Researcher: The target is an ArsR/SmtB family transcription factor from Microbacterium, possibly just one domain of it. The site spans strands, loops and adjoining helices, and the binder is a nanobody, numbered sequentially along its chain.

Target: MPGFVPTPLGENVEAAIDILGNRIRVAILGYLQAHGPALRGEIATALGLVPGTVSSQLGVLLDAGVITTDPPAEQIRPGSRVRYVAVPERIDHLYLTLGQALGVTVDR

Starting nanobody: QVQLQESGGGLVQAGGSLRLSCAASGRTLGIVAMGWFRQAPGTEREFVAAINVLVGSTYYADSVKGRFTISIDKAKNTVYLQMNSLKPEDTAVYYCAAEFASARDRSYAYWGQGTQVTVSS

Co-folded model of the target and the binder:
């Protein structure tokens, strides 16, 4: 239990742990950062995961705002080839939030 | 809080051109897409064009493909809509909209006040 109050780590830190504390979500984010926008099938093949698992985790990442789609959500139609795109500023924010909680000097 | 300010509307003859601008100010970090919509009296608002600001890909309604071009100046946080070969059917209020990366809302969450475009025959 952290700190001066017997409360959890704070909402921002808890969110960062929730999103980044999952092996598959970190792997998806790492893949997108390294390879750029990608289709669900490309992610699934690259990570050796079944498509349903990838779809579920992409949904969580979308809801967290750490990835987005191309086309933008409102322009997706039946038959669209949807690529998932990392949102670097949001990922950086989660990373820096964890660093602050750990007392690590971050280069920012 | 983001403010979107459109400009460049006006009256133009059919066949003419206009360029709309949408300047985003305030908390602009986290914008992942910007777009243009339009609404004529007595109609539903319709999609015109969008750009993914992270990738630069562009999307257009069928009715404007080949005549309208969306672009972005990231340094100025400004999106442009170049409208060529204008037709009376293009007469509408044009709205700029922005999508933020968000935990709950993956639609255009912020809208400008609109700028009138009138195309005379």
């Amino acid at each position: 239990m952290p700190g001066f109050v017997p409360t959890p780590l704070g909402e921002n830190v808890e969110a960062a742990i929730d999103i980044l504390g999952n092996r598959i979500r970190v792997a998806i984010l790492g893949y997108l950062q390294a390879h750029g926008p990608a289709l669900r099938g490309e992610i699934a093949t690259a990570l050796g995961l079944v498509p349903g698992t990838v779809s579920s985790q992409l949904g969580v990442l979308l809801d967290a705002g750490v990835i987005t789609t191309d086309p933008p959500a409102e322009q997706i139609r039946p038959g669209s080839r949807v690529r998932y795109v990392a949102v670097p500023e949001r990922i950086d924010h989660l990373y820096l939030t964890l660093g602050q909680a750990l007392g690590v000097t971050v280069d920012r | 809080q983001v403010q979107l300010q459109e400009s460049g509307g006006g009256l133009v003859q059919a066949g003419g051109s206009l360029r709309l601008s949408c300047a985003a100010s305030g908390r602009t970090l986290g914008i992942v897409a910007m777009g243009w919509f339009r609404q004529a009296p007595g109609t539903e608002r319709e999609f015109v064009a969008a750009i993914n600001v992270l990738v630069g890909s562009t999307y257009y309604a069928d009715s404007v493909k080949g005549r309208f071009t969306i672009s972005i100046d990231k340094a100025k946080n400004t999106v442009y809509l170049q409208m060529n070969s204008l037709k009376p059917e293009d007469t509408a209020v044009y709205y700029c909209a922005a999508e933020f990366a968000s935990a709950r809302d993956r639609s255009y969450a912020y809208w400008g006040q609109g700028t009138q475009v009138t195309v005379s025959s």

Modeller: Nothing here has been made or tested; all structures and binding effects are predictions. Edited positions always belong to the nanobody.

Researcher: What does Y59->E/E99->G do? Y59 in CDR2 hydrogen-bonds to target D70 and packs against D70, P71 and P72. E99 in CDR3 grazes T68, P72 and A73.

Modeller: Predicted affinity decreases sharply, and no reliable pose emerges. Glutamate probably sacrifices the ring's packing on the prolines while bringing negative charge near D70, though G99 could contribute.

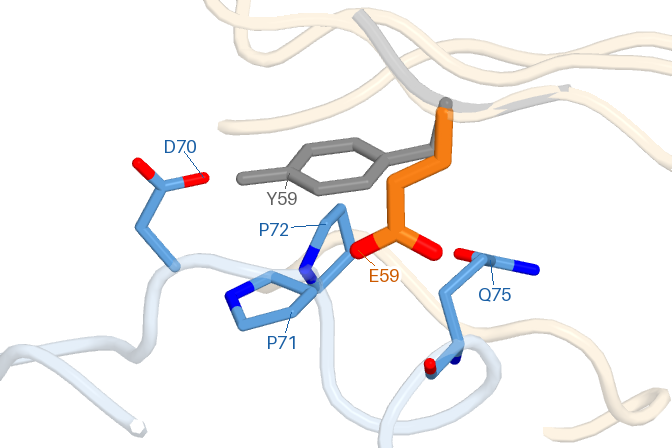
Y59->E overlaid on the earlier pose near target D70, P71 and P72, with the old side chain gray, the new orange and target residues blue. Throughout, dashed lines are the polar contacts of just the one model drawn; the text goes by what most predictions agree on, which may be fewer bonds.

Researcher: And V32->L/L54->F? V32 in CDR1 rests on target T68 and V87, and L54 in CDR2 on V85 and V87.

Modeller: The pair is expected to hurt badly, leaving the pose uncertain. Both side chains stay hydrophobic but grow, perhaps crowding each other over V87.

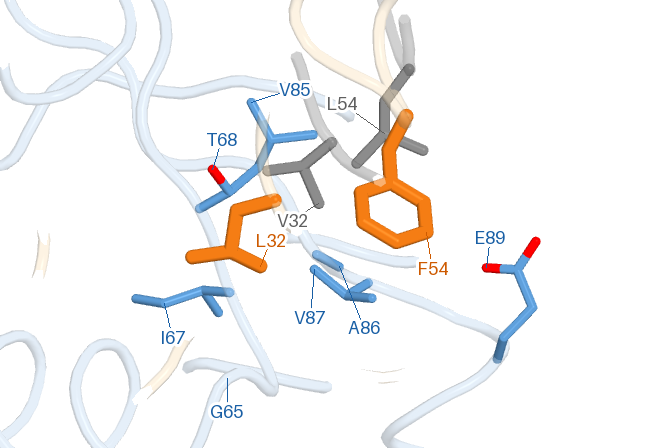
V32->L/L54->F beside target T68, V85 and V87.

Researcher: In CDR3, R104 brushes target D63, while R106 contacts L62 and A73 and hydrogen-bonds to T69. What about R104->K/R106->Y?

Modeller: This variant is predicted to diminish binding greatly, with no dependable placement. Tyrosine may be unable to reproduce arginine's flexible reach to T69, but the edits cannot be separated.

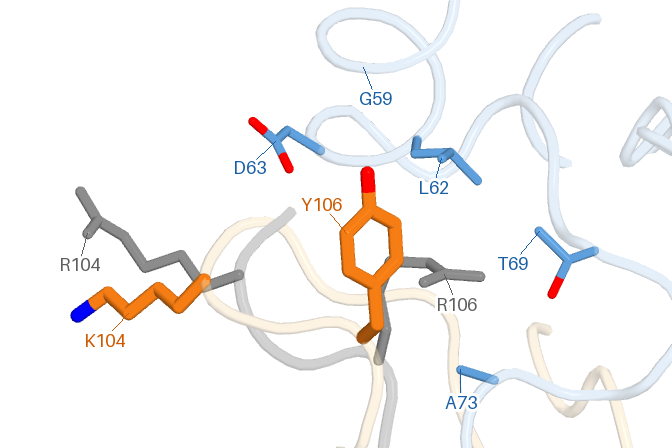
R104->K/R106->Y overlaid on the earlier pose near target L62, D63 and T69.

Researcher: How does L29->Y/A103->Y fare? L29 in CDR1 lies against target E89, and A103 in CDR3 shares a backbone hydrogen bond with D63.

Modeller: Predicted affinity decreases steeply, and the docking is unresolved. A large ring may not fit where the backbone comes so close to the target.

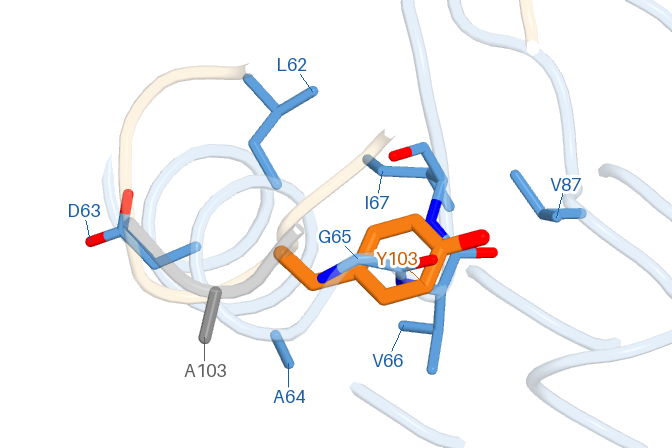
A103->Y overlaid on the earlier pose near target D63, A64 and G65.

Researcher: What about L29->S/S107->G? L29 touches target E89, and S107 in CDR3 touches E74.

Modeller: It is expected to hurt severely, with no convincing pose. Both side chains shrink, but the contacts offer no firm explanation.

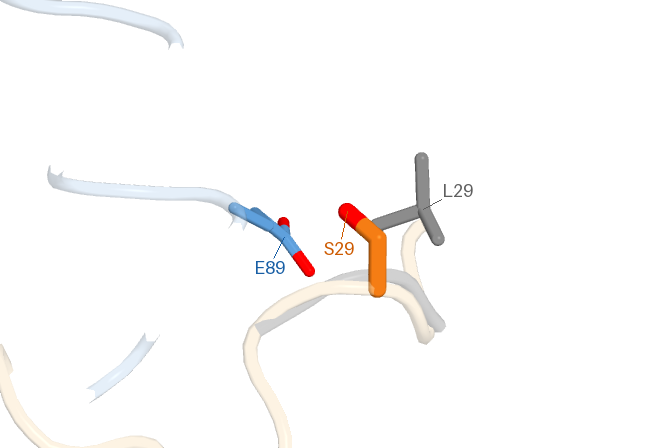
L29->S overlaid on the earlier pose near target E89.

Researcher: And G30->L/D105->Q? The backbone of G30 in CDR1 hydrogen-bonds to target E89; D105 in CDR3 has no stable contact.

Modeller: Predicted affinity increases greatly, making this the working design. L30 packs against E89 and R90, plausibly using the nonpolar stretches of their side chains. Q105 still makes no lasting contact, although removing a negative charge could suit this acidic site. Elsewhere, V55 gains packing on target D70, and Y108 a backbone hydrogen bond to E74. Y59 loses its packing on D70, A101 its packing on G65, and A103 its bond to D63.

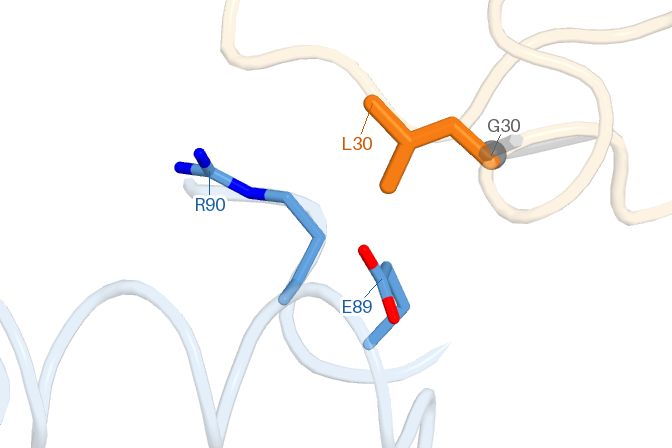
G30->L beside target E89 and R90.

Researcher: What does Y59->W/E99->W do? Y59 still bonds to target D70 and covers P71 and P72, while E99 skims T68, P72 and A73.

Modeller: It is predicted to diminish binding drastically, and no trustworthy pose results. Tryptophan is aromatic but lacks the hydroxyl suited to D70, and two bulky rings may crowd P72.

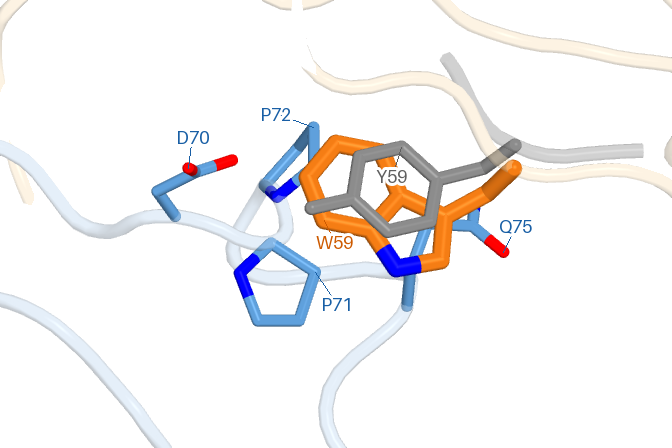
Y59->W beside target D70, P71 and P72.

Researcher: And L29->S/L30->G? Both leucines rest on target E89, and L30 also on R90.

Modeller: Predicted affinity decreases. S29 and G30 only graze E89, and the recently gained V55 and Y108 contacts disappear. Leucine packing here may help seat the whole nanobody.

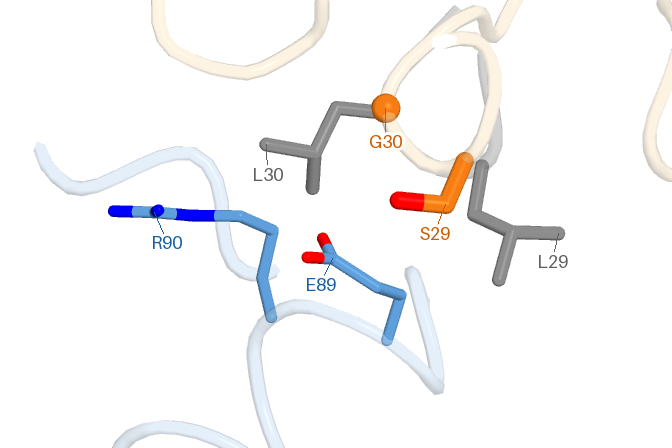
L29->S/L30->G beside target E89 and R90.

Researcher: What about L30->G/S102->T? L30 lies on target E89 and R90, while S102 in CDR3 brushes D63, A64 and G65.

Modeller: This is expected to hurt substantially. G30 has no sustained contact, T102 skims L62, D63 and G65, and A101 regains G65. The same V55 and Y108 contacts vanish. Both variants removing L30 share that loss, suggesting it matters, though neither isolates it.

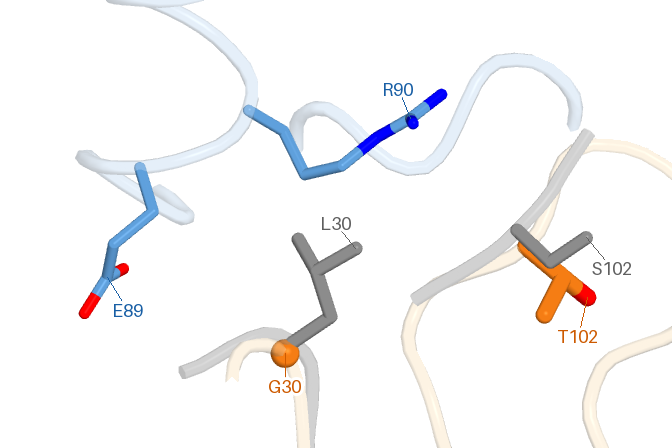
L30->G/S102->T with target E89 and R90.

Researcher: How about R106->K/S107->Y? R106 bonds to target T69 and touches L62 and A73; S107 now only brushes E74.

Modeller: Predicted affinity decreases heavily. K106 forms a salt bridge with D63 and Y107 packs on E74, but arginine's contacts are gone, as is Y108's backbone bond to E74. Positive charge alone apparently cannot replace arginine's hydrogen-bonding geometry, though Y107 may also disturb the loop.

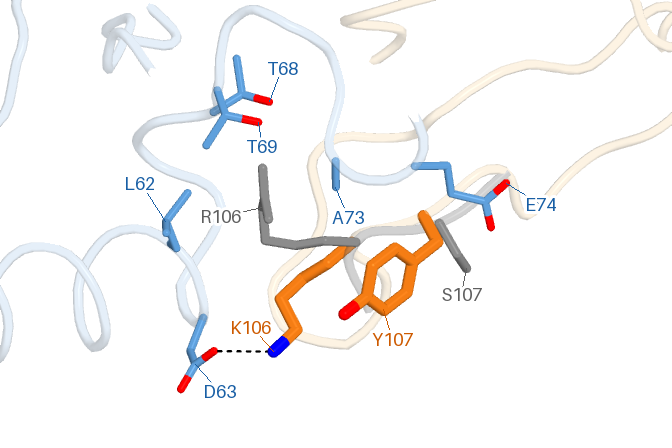
R106->K/S107->Y beside target D63, T69 and E74.

Researcher: And V55->Y/Y108->R? V55 in CDR2 contacts target D70 and V85. Y108 in CDR3 packs against and hydrogen-bonds to both E74 and Q75.

Modeller: Together they are predicted to diminish binding sharply, with no settled pose. Y55 may be too bulky, and R108 gives up a flat packing surface.

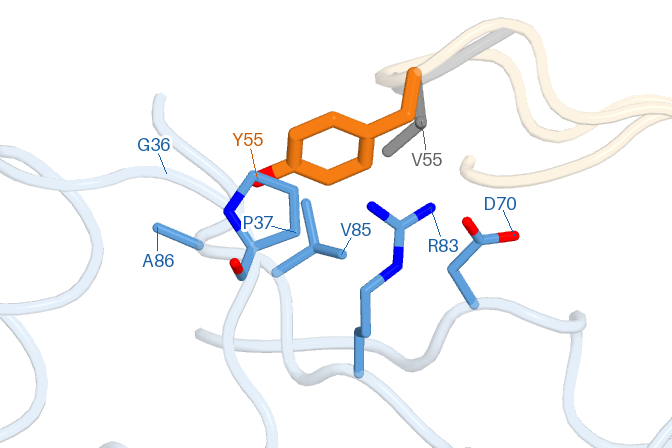
V55->Y overlaid on the earlier pose near target P37, D70 and V85.

Researcher: What does L54->I/A101->K do? L54 covers target V85 and V87, and A101 in CDR3 lightly touches G65, V87 and R90.

Modeller: It is expected to hurt greatly, and the placement is unreliable. Isoleucine's branching may fit the valines poorly, or lysine may be cramped and repelled near R90.

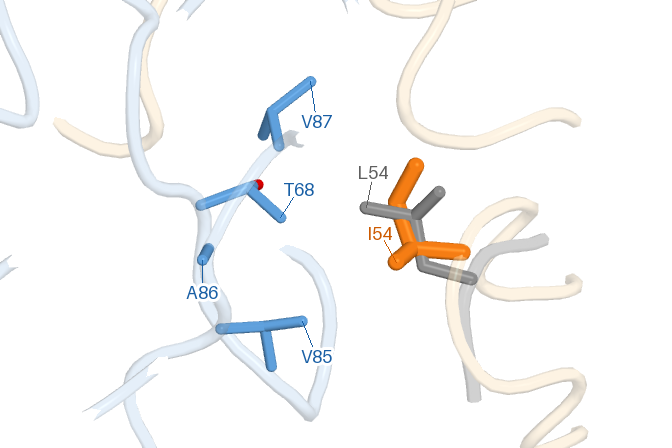
L54->I beside target T68, V85 and V87.

Researcher: And A103->P/S107->G? A103 grazes target D63 and A64, and S107 grazes E74.

Modeller: This variant is predicted to boost binding and becomes the working design. P103 packs against R90, G107 skims A73 and E74, and R106 loses its packing on L62. Proline may stiffen CDR3 in a useful shape, but the credit belongs to the pair.

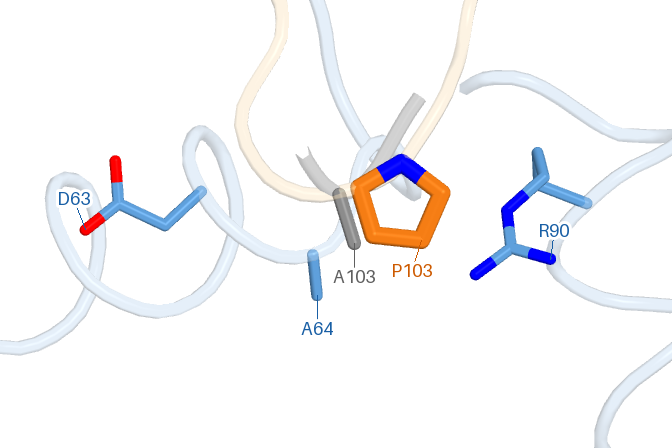
A103->P beside target D63, A64 and R90.

Researcher: What about L29->S/R104->G? L29 rests on target E89, and R104 now has a backbone hydrogen bond with D63.

Modeller: Predicted affinity is essentially unchanged, so neither edit is kept. S29 both packs against and hydrogen-bonds to E89, while G104 preserves the D63 bond, which needs no side chain. This design carries S29 and G107 together, so their earlier setback evidently depends on the surrounding sequence.

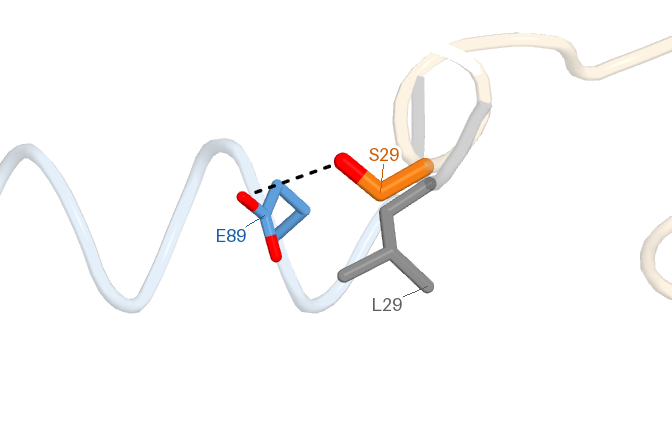
L29->S beside target E89.

Researcher: And L29->S/S102->I? L29 touches target E89, while S102 brushes D63 and G65.

Modeller: It is expected to make little difference, and the working design stands. S29 again bonds to E89, perhaps offsetting leucine's larger surface, and I102 stays as peripheral as serine.

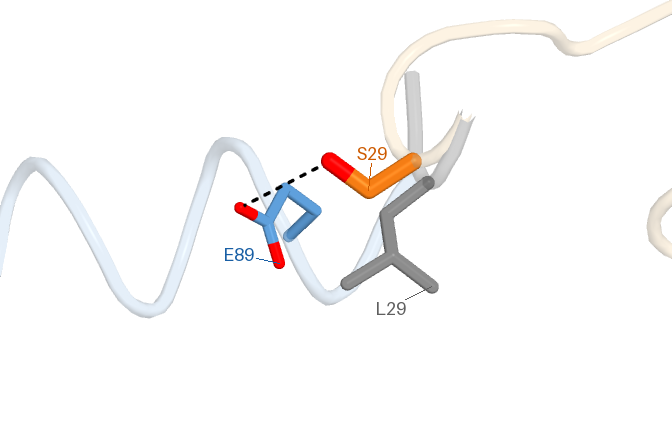
L29->S with target E89.

Researcher: How does V53->A/S102->I fare? V53 in CDR2 has no persistent target contact, and S102 skims D63 and G65.

Modeller: Predicted affinity decreases. Neither new residue holds a contact, yet others shift: L29 leaves target E89, L30 moves from R90 to V87, A101 does the reverse, and P103 gains A64. Since I102 is tolerated alongside S29, V53 may be supporting the loops from within.

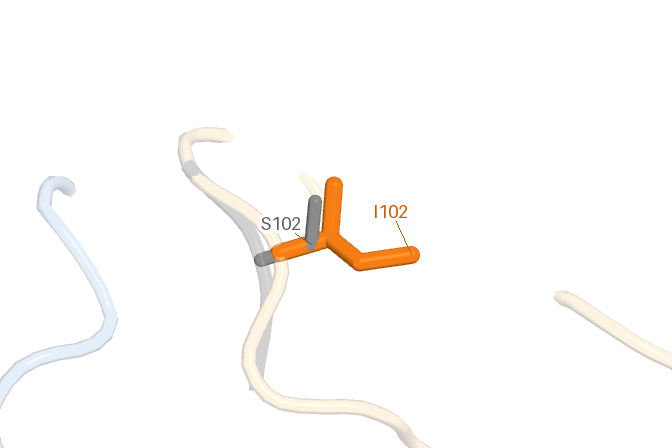
S102->I, with no target residue close enough to draw.

Researcher: And L54->E/Y59->I? L54 sits on target V85 and V87; Y59 bonds to D70 and lies against P71 and P72.

Modeller: The pair is predicted to diminish binding severely, without a credible pose. Likely causes are a charge against the hydrophobic valines and the loss of tyrosine's ring and hydroxyl.

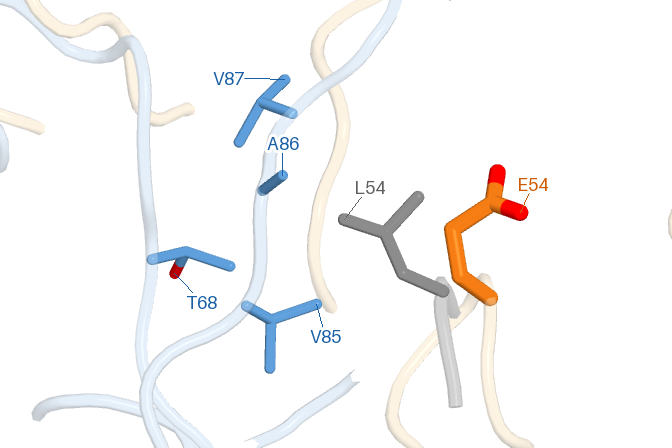
L54->E overlaid on the earlier pose near target T68, V85 and V87.

Researcher: Which design comes out best?

Modeller: The one carrying G30->L/A103->P/D105->Q/S107->G. Its predicted affinity is far above the start's, and its interface is confidently modelled.

Final nanobody: QVQLQESGGGLVQAGGSLRLSCAASGRTLLIVAMGWFRQAPGTEREFVAAINVLVGSTYYADSVKGRFTISIDKAKNTVYLQMNSLKPEDTAVYYCAAEFASPRQRGYAYWGQGTQVTVSS

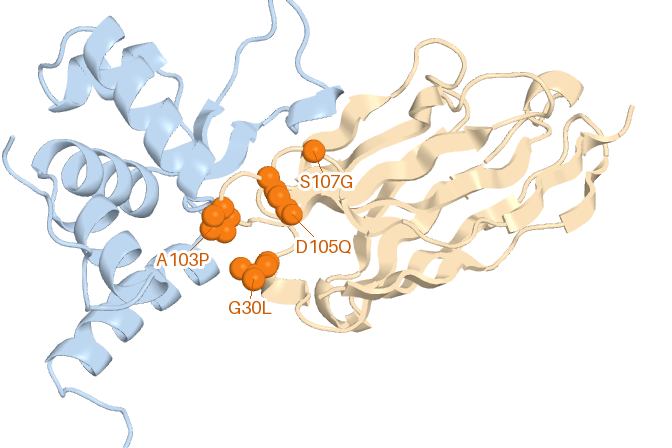
The final complex, target pale blue and nanobody pale orange, with side chains that differ from the start as orange spheres.

Researcher: What does this target want from a binder?

Modeller: The predictions favor modest hydrophobic side chains, V32, L54 and V55, over the target's T68, V85 and V87, with L30 against E89 and R90 and P103 also on R90. Around target T69 and D70, they favor hydrogen-bond donors: N52, S57, Y59 and R106. Tyrosine rings at 59 and 108 cover the target's P71–P72 and E74–Q75, respectively.

Nanobody positions 29, 102 and 104 allow some variation once the rest is in place. The predictions argue against extra bulk or charge over the valines, replacing Y59, R106 or Y108, returning position 30 to glycine, and trimming V53. Because every variant pairs two edits, these single-position preferences remain inferences.